The target is an XRE family transcriptional regulator from Staphylococcus, possibly a single domain of it: MLIQERGLKMTELNNIINSLQSLFESESGYKISKNSGVPYQTVQDLRNGKTKLEDARFRTIIKLYSYYVSLKEH

The starting binder is an antibody Fv with a heavy and a light chain: VH: QVQLLESGAVLARPGTSVKISCKASGFTVPLLIIHWVKQRPGQGLEWIGGNNLNTGETMYDPKFQGRVTITADTSTSTVFMELSSLRSEDTAVYYCARELVFALDYWGQGTLVTVSS VL: DIQMTQSPSSLSASVGDRVTITCKASQDISYFLSWYQQKPEKAPKSLIYYADLLQDGVPSRFSGSGSGTDYTLTISSLQPEDFATYYCLQFYSTPRTFGGGTKVEIK

Co-folded model of the target and the binder:
Amino acid sequence: MLIQERGLKMTELNNIINSLQSLFESESGYKISKNSGVPYQTVQDLRNGKTKLEDARFRTIIKLYSYYVSLKEH
Amino acid sequence: QVQLLESGAVLARPGTSVKISCKASGFTVPLLIIHWVKQRPGQGLEWIGGNNLNTGETMYDPKFQGRVTITADTSTSTVFMELSSLRSEDTAVYYCARELVFALDYWGQGTLVTVSS
Amino acid sequence: DIQMTQSPSSLSASVGDRVTITCKASQDISYFLSWYQQKPEKAPKSLIYYADLLQDGVPSRFSGSGSGTDYTLTISSLQPEDFATYYCLQFYSTPRTFGGGTKVEIK
């Protein structure tokens, strides 16, 4: 996996995935899409389980995690 | 409010050591990785190394291996950089910076280290 | 180590100009590149991460592009506050390496 080749550890990856699951629980799909720049249907497919987080494009994970961090640090 | 607060400026003699600190506060993310960056007067940015406060892992540029020691105190969210056998070319501003999503998104104010011959 | 060759080393431009700065990596870095702005006596400021993603609060006149070994920072209409030195940084492998910098000066 490209993430693991770039120095991310399995523990760090699991923390990111858990954070994104928490994001989906706390914010509407509309707010997530608007503020992360991820298309709404992509957000909803991840939220409802049609697409697994581990199968998402790396760029999508980066955008979602950046939004999550923005929420927690503001 | 996110903050990286570095320790104060240092005046040191050649051949001695300096230890500077970077205290992180307001960071709530599970991935806290702090890097150190050197900038000599009028020069560019140079990466020294970093510490992952979650795993304790430390990494160094080979150019600084053997003279730099990066440590952390996770209970205070503070990272330290110690540079030994100081030389005149070590006169520089030393920045700490937080890594987020493969970028240094937040920087300390910088610590000036002056090595007088 | 991955070498980052940043060009030009300096440029002069007028307010309103389109400015383009490039970084070339000695090997494929797969979008693991970020851009920074630094003004005199100040810490660098993060502008762009993952090659083309804009940091919060950065004006939309800044954009990033590129892939593989070739990456570009563009300022679509240069403003007075944009006169600064710009750096790229690769995050593909250790050691992390900066480009040599590009000083953008008023013409």

The site is mostly helical. Target F58, I62, Y65 and V69 offer a hydrophobic surface, met by heavy CDR-H3 and light-chain aromatics. Around it lie charged target residues, including R6, K9, E12, R59, K63 and E73. Binder residues are always marked heavy or light, and numbering runs sequentially along each chain, without an antibody numbering scheme.

Every structure and binding outcome here is a computed prediction, and none comes from an assay. Each candidate adds swaps to the parent sequence, the best design so far, and is compared with it.

Q: What happens with heavy F27N + heavy L100T + light D52A?

A: The candidate ranks far lower. In the parent, heavy F27 grazes target E73, heavy L100 packs against Y65 and V69, and light D52 forms a salt bridge with R59. Losing both a hydrophobic side chain and a charge pair may be too much, but the candidate has no reliable pose to test that idea.

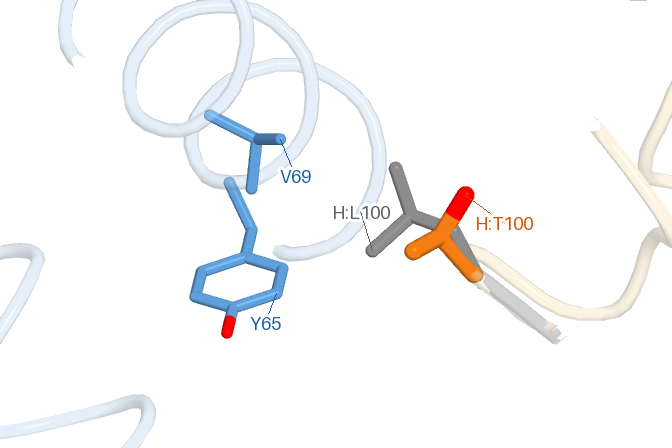
Heavy L100T, overlaid on the parent's pose near target Y65 and V69, with the old side chain gray, the new one orange and target residues blue. Dashes in these pictures mark polar contacts in a single prediction; a bond that most other predictions lack is treated as absent in the text.

Q: How does heavy I33H + light L53W + light Y92W fare?

A: Predicted binding is much weaker. The parent's heavy I33 brushes target E12, light L53 rests on K63, and light Y92 packs against R6 with a backbone hydrogen bond. All the replacements are bulky rings, so crowding is plausible, though the model cannot place this candidate with confidence.

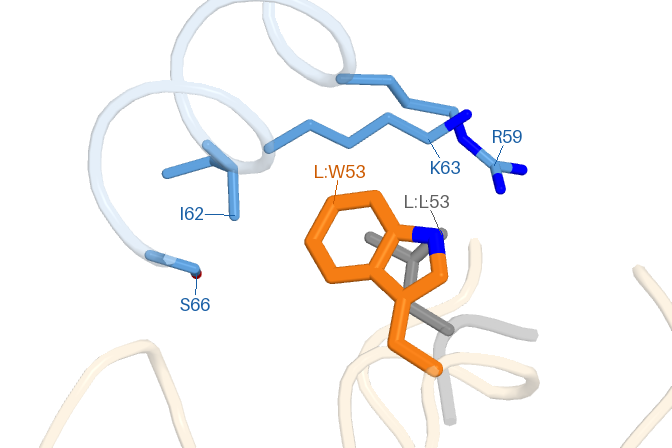
Light L53W with target R59, I62, K63 and S66.

Q: What about light Y50S + light Y92W?

A: Predicted affinity falls. Light Y50 lies across target F58, R59 and I62. Serine hydrogen-bonds to R59 and still touches I62, but gives up F58. Light W92 keeps the R6 contacts and adds M1. The new contacts may not repay the loss of tyrosine's broad ring, although neither swap is tested alone.

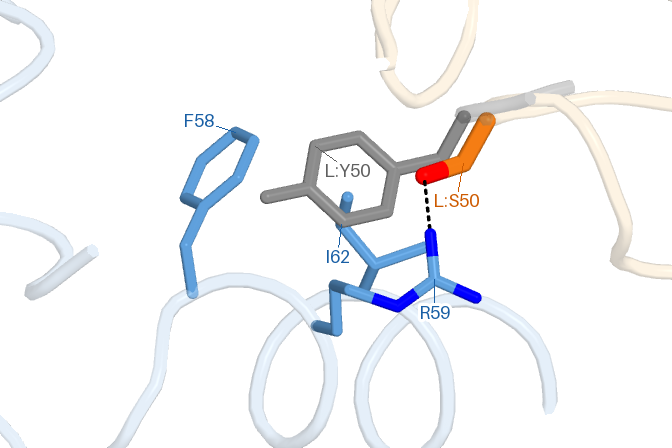
Light Y50S with target F58, R59 and I62.

Q: Where does heavy R98H + heavy L100I rank?

A: It ranks lower. Heavy R98 forms a salt bridge with target E73, whereas histidine, shorter and mostly uncharged, makes no lasting contact. Heavy I100 keeps V69 but releases Y65, which heavy V101 picks up. The broken charge pair is the likelier cost.

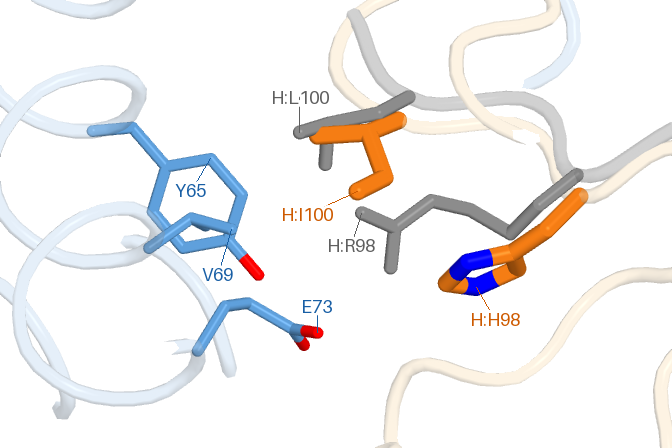
Heavy L100I and heavy R98H with target Y65, V69 and E73.

Q: What comes of heavy T28I + heavy P30G + heavy L100I?

A: Predicted binding is essentially unchanged, so the parent stays. Heavy position 28 remains marginal, heavy G30 loses proline's packing on target N15, and heavy I100 again holds only V69. Heavy V29 moves from V69 to Y68 and K72, and heavy F27 also meets K72. Since heavy L100I is tolerated here, suspicion for the previous loss falls further on heavy R98H.

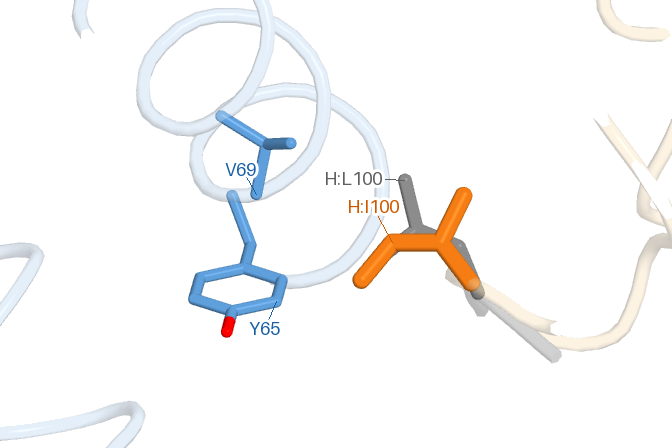
Heavy L100I with target Y65 and V69.

Q: What does heavy V101L + light D56H do?

A: Predicted binding is stronger, and this becomes the parent sequence. Heavy V101 reaches only target I62, while the longer leucine spans I62, Y65 and S66, taking over Y65 from heavy L100. Light D56 skims S70 and H74, and its histidine replacement has no steady contact. Fuller coverage of the helix probably explains the gain, though the swaps arrive together.

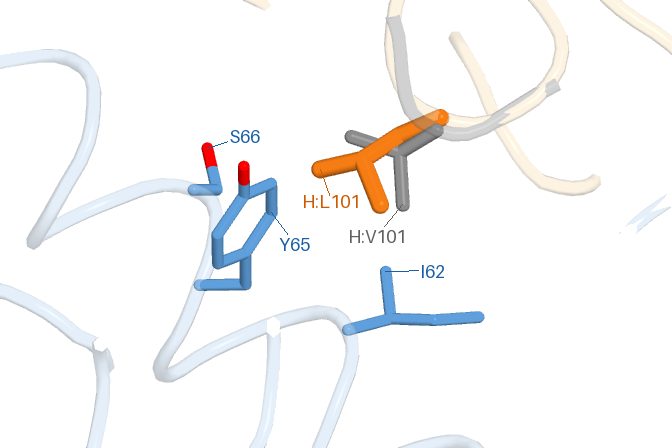
Heavy V101L with target I62, Y65 and S66.

Q: How does heavy V29W + heavy L100V + light D52Y compare?

A: Predicted affinity falls sharply. In the parent, heavy V29 and heavy L100 both pack on target V69, and light D52 pairs with R59. The swaps enlarge one V69 partner, shorten the other and remove the acid. No dependable pose emerges, so any of these could be responsible.

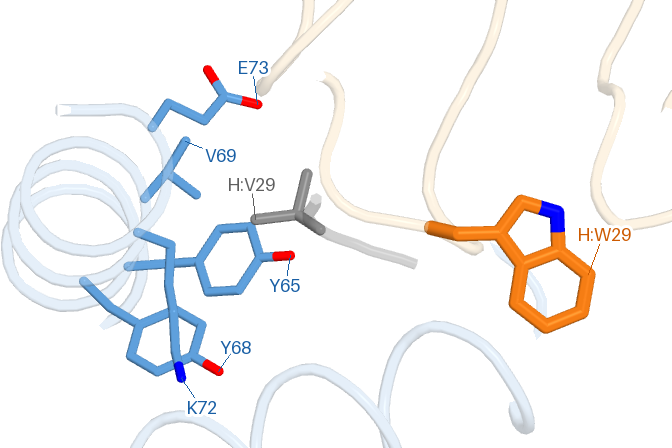
Heavy V29W, overlaid on the parent's pose, with target Y65, Y68, V69, K72 and E73.

Q: And heavy L31V + heavy L101Y?

A: Predicted binding is reduced. Heavy V31 loses the packing that leucine has with target E12. Heavy Y101 retains Y65 and S66 but misses I62. A flat, rigid ring may fit this spot less well than leucine's branched tip, although the other swap could contribute.

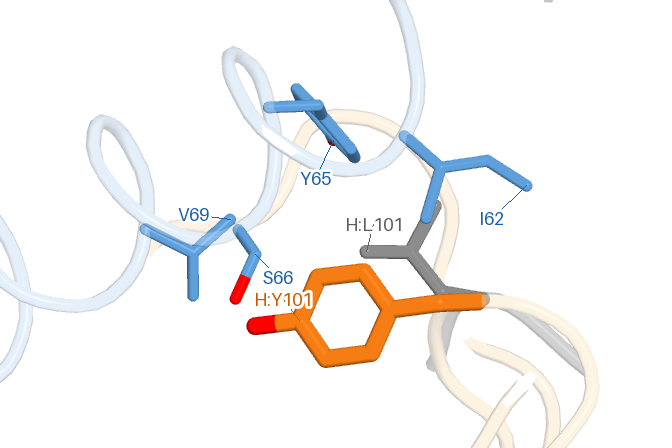
Heavy L101Y with target I62, Y65, S66 and V69.

Q: What is the result of light Y50D + light Y92L?

A: The candidate ranks lower. Light D50 forms salt bridges with target R6 and R59 and still touches I62, yet both it and light F32 lose F58. Light L92 drops tyrosine's packing on R6. Light L53 gains I62, while heavy T28 and heavy N52 lose hydrogen bonds to K72 and E12. As with serine, polar contacts at light position 50 seem a poor trade for covering F58.

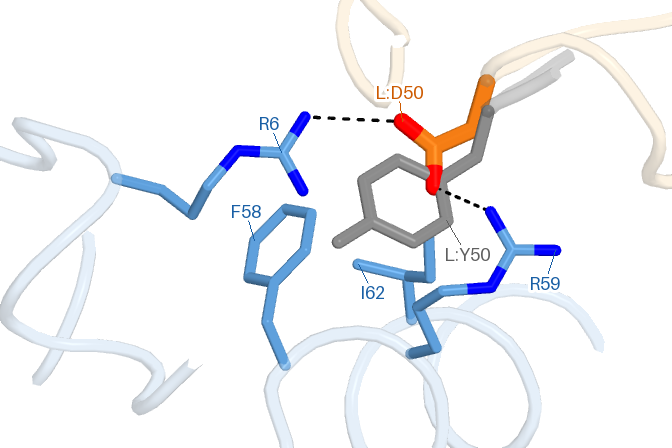
Light Y50D with target R6, F58, R59 and I62.

Q: What follows from heavy T28R + light F32Y + light H56D?

A: It ranks about level, and the parent is kept. Heavy T28 hydrogen-bonds to the backbone of target K72, while arginine packs along K72 and E73 and makes a backbone hydrogen bond with E73. Light Y32 keeps R6 and F58 and adds a hydrogen bond to R6. Light D56 again skims S70 and H74. The added contacts bring no clear benefit.

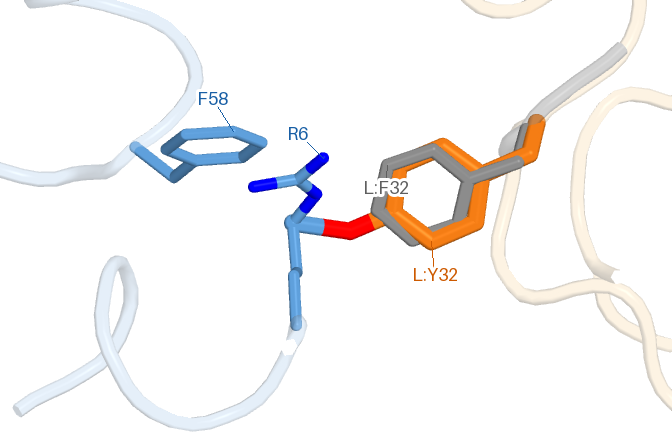
Light F32Y with target R6 and F58.

Q: How does light L53N + light Y92D turn out?

A: Predicted binding is weaker. Light N53 hardly reaches target K63, whose hydrocarbon stem is a reasonable partner for leucine. Light D92 exchanges ring packing on R6 for a salt bridge, and heavy T28 gains a backbone hydrogen bond with E73. The lost packing apparently outweighs these polar gains.

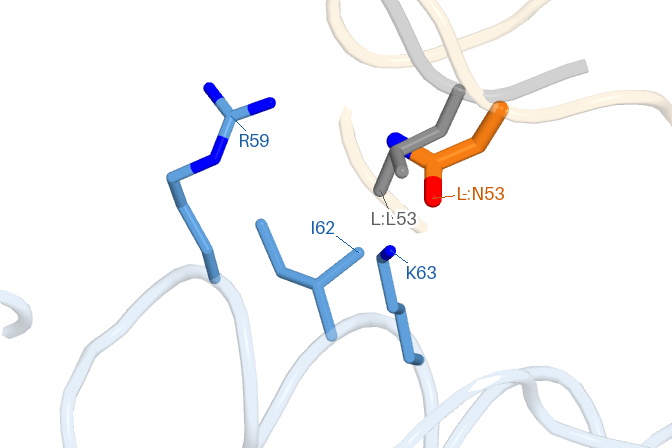
Light L53N with target R59, I62 and K63.

Q: What about heavy T28R + light F32Y on their own?

A: Predicted affinity holds steady, and neither swap is adopted. Heavy R28 lies along target K72 and E73 as before, light Y32 packs only on F58, and heavy P30 picks up N15. The pair fares alike with or without light H56D, suggesting that light position 56 matters little and that heavy V101L drove the earlier gain.

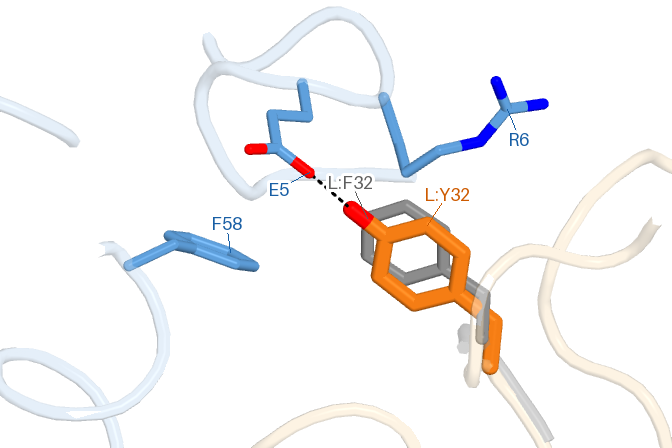
Light F32Y with target E5, R6 and F58.

Q: Where does heavy F27I + light Y49L land?

A: It ranks about the same, leaving the parent in place. Heavy position 27 grazes target E73 either way. Light L49 loses tyrosine's hydrogen bond to S66 and most of its packing on I62, while heavy T28 gains contact with K72 and E73. Either these changes offset each other or light Y49 contributes only modestly.

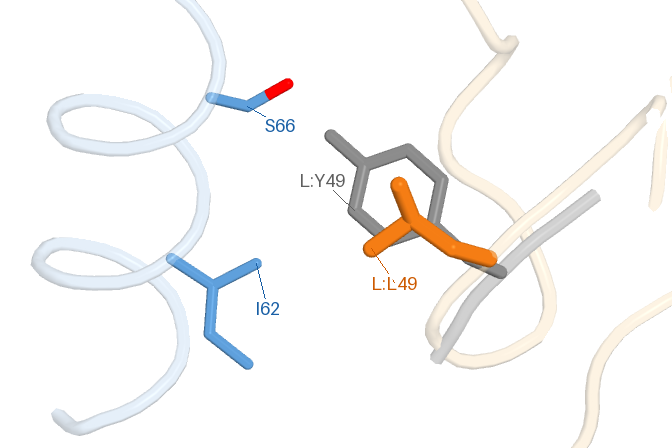
Light Y49L with target I62 and S66.

Q: What happens with heavy G26N + light L53Q?

A: Predicted affinity falls. Heavy N26 loses glycine's faint touch on target E73, and light Q53 packs on K63 as leucine does. The contacts hardly explain the drop. The heavy loop may need glycine's flexibility, or light position 53 may prefer a nonpolar side chain.

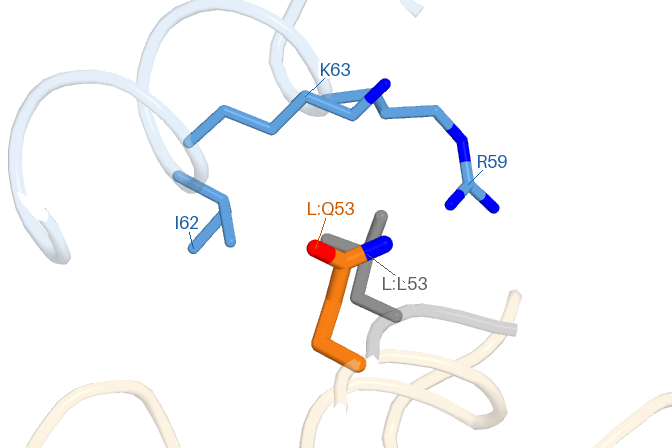
Light L53Q with target R59, I62 and K63.

Q: How does heavy T28R + light S30D + light F32Y fare?

A: Predicted binding is improved, and all three swaps enter the parent sequence. Light S30 has no stable contact, but aspartate forms a salt bridge with target R6. Heavy R28 lies along K72 and E73, light Y32 packs on F58, and heavy P30 meets N15. Heavy N52 loses its hydrogen bond to E12, and light Y92 releases R6.

The other two swaps are neutral as a pair, so light S30D makes the difference in this setting. Unlike the acids at light positions 50 and 92, it adds a charge pair without replacing an aromatic ring, which may be why it helps.

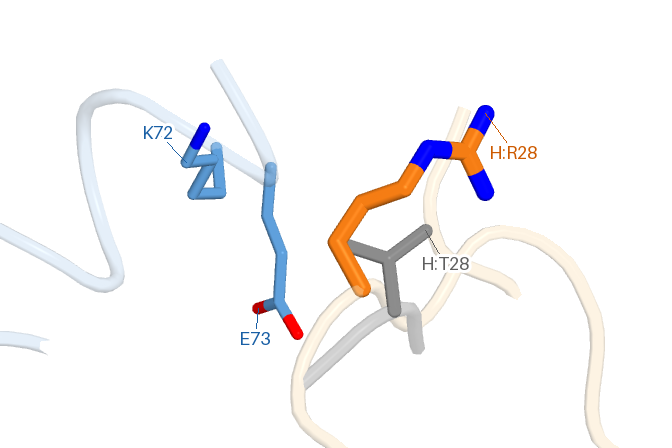
Heavy T28R with target K72 and E73.

Q: What does heavy R98H + light Y50N do?

A: It ranks much lower. The swaps remove the arginine that pairs with target E73 and the ring covering F58 and I62. The pose is too uncertain to give new contacts, but the outcome agrees with earlier losses involving each position.

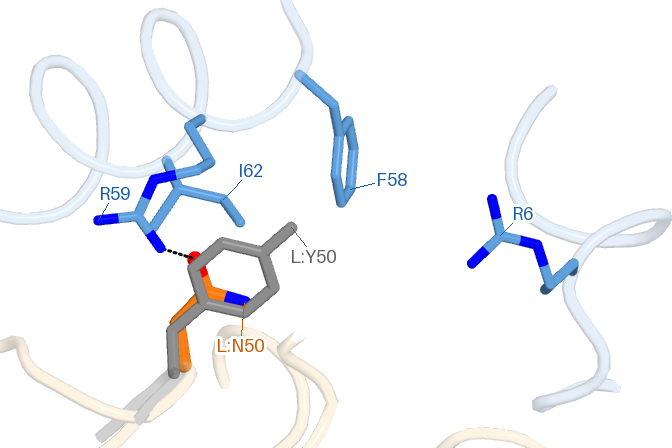
Light Y50N with target R6, F58, R59 and I62.

Q: What comes of heavy F27Y + heavy L31N?

A: Predicted affinity rises, and both swaps are carried forward. Heavy Y27, like phenylalanine, only grazes target E73. Heavy N31 leaves leucine's contact with E12 and brushes N15, while light Y32 regains packing on R6. These contacts do not clearly explain the gain. Asparagine may suit the polar surroundings better, but neither swap is isolated.

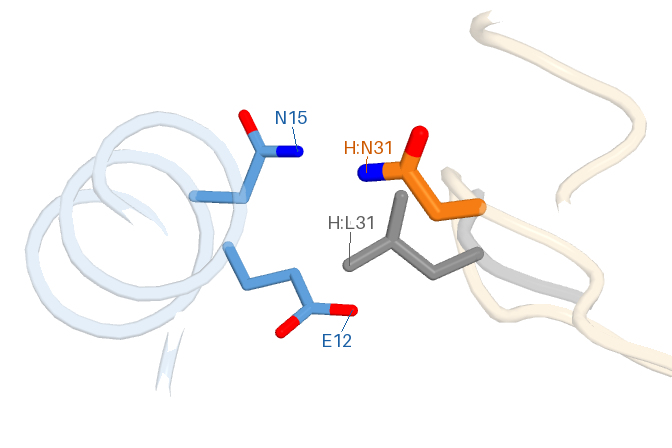
Heavy L31N with target E12 and N15.

Q: How does heavy G26T + heavy R28Y + heavy F102L compare?

A: Predicted binding is reduced. Heavy T26 loses glycine's light contact with target E73, and heavy Y28 reproduces arginine's contacts with K72 and E73. Heavy L102 keeps F58 but no longer reaches L8 as phenylalanine does. The smaller hydrophobic footprint, the loss of glycine or both may be responsible.

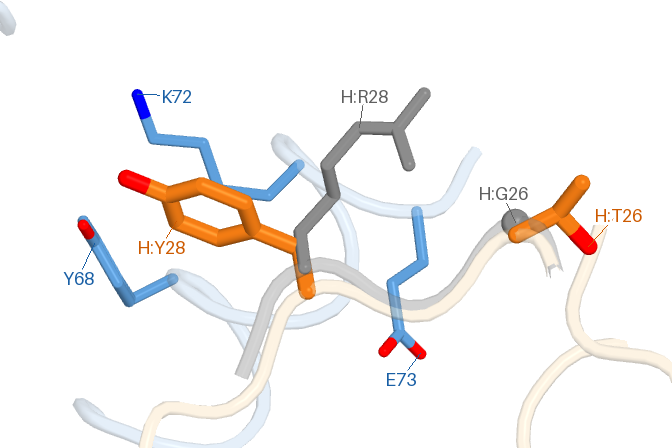
Heavy R28Y and heavy G26T with target Y68, K72 and E73.

The best design overall carries heavy F27Y + heavy T28R + heavy L31N + heavy V101L + light S30D + light F32Y + light D56H. It ranks far above the start, with a confidently predicted interface.

Its sequence is: VH: QVQLLESGAVLARPGTSVKISCKASGYRVPNLIIHWVKQRPGQGLEWIGGNNLNTGETMYDPKFQGRVTITADTSTSTVFMELSSLRSEDTAVYYCARELLFALDYWGQGTLVTVSS VL: DIQMTQSPSSLSASVGDRVTITCKASQDIDYYLSWYQQKPEKAPKSLIYYADLLQHGVPSRFSGSGSGTDYTLTISSLQPEDFATYYCLQFYSTPRTFGGGTKVEIK

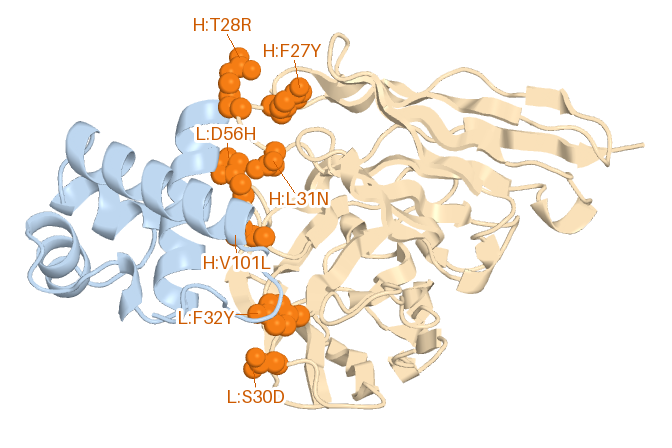
The whole final complex, with the target pale blue, the binder pale orange and side chains that differ from the start as orange spheres.

For this target, the predictions favor a well-covered hydrophobic center. That means leucine at heavy 101 across target I62, Y65 and S66, phenylalanine at heavy 102 on L8 and F58, and tyrosine at light 50 over F58, R59 and I62. Aliphatic side chains at heavy 29 and 100 meet V69, an aromatic at light 32 meets R6 and F58, and light L53 rests on K63.

Around that center, they favor complementary charges: heavy R98 for target E73, light D52 for R59 and heavy E57 for K9, though the last is never varied. An acid at light 30 also helps, but its salt bridge to R6 is not among the final model's contacts, so the mechanism remains uncertain.

The predictions argue against trading light Y50 or light L53 for polar side chains, removing the charges at heavy 98 or light 52, replacing heavy G26, and introducing tryptophan at heavy 29 or light 53. Each warning rests on combined swaps. Across these candidates, new polar contacts look most useful when the central packing stays intact.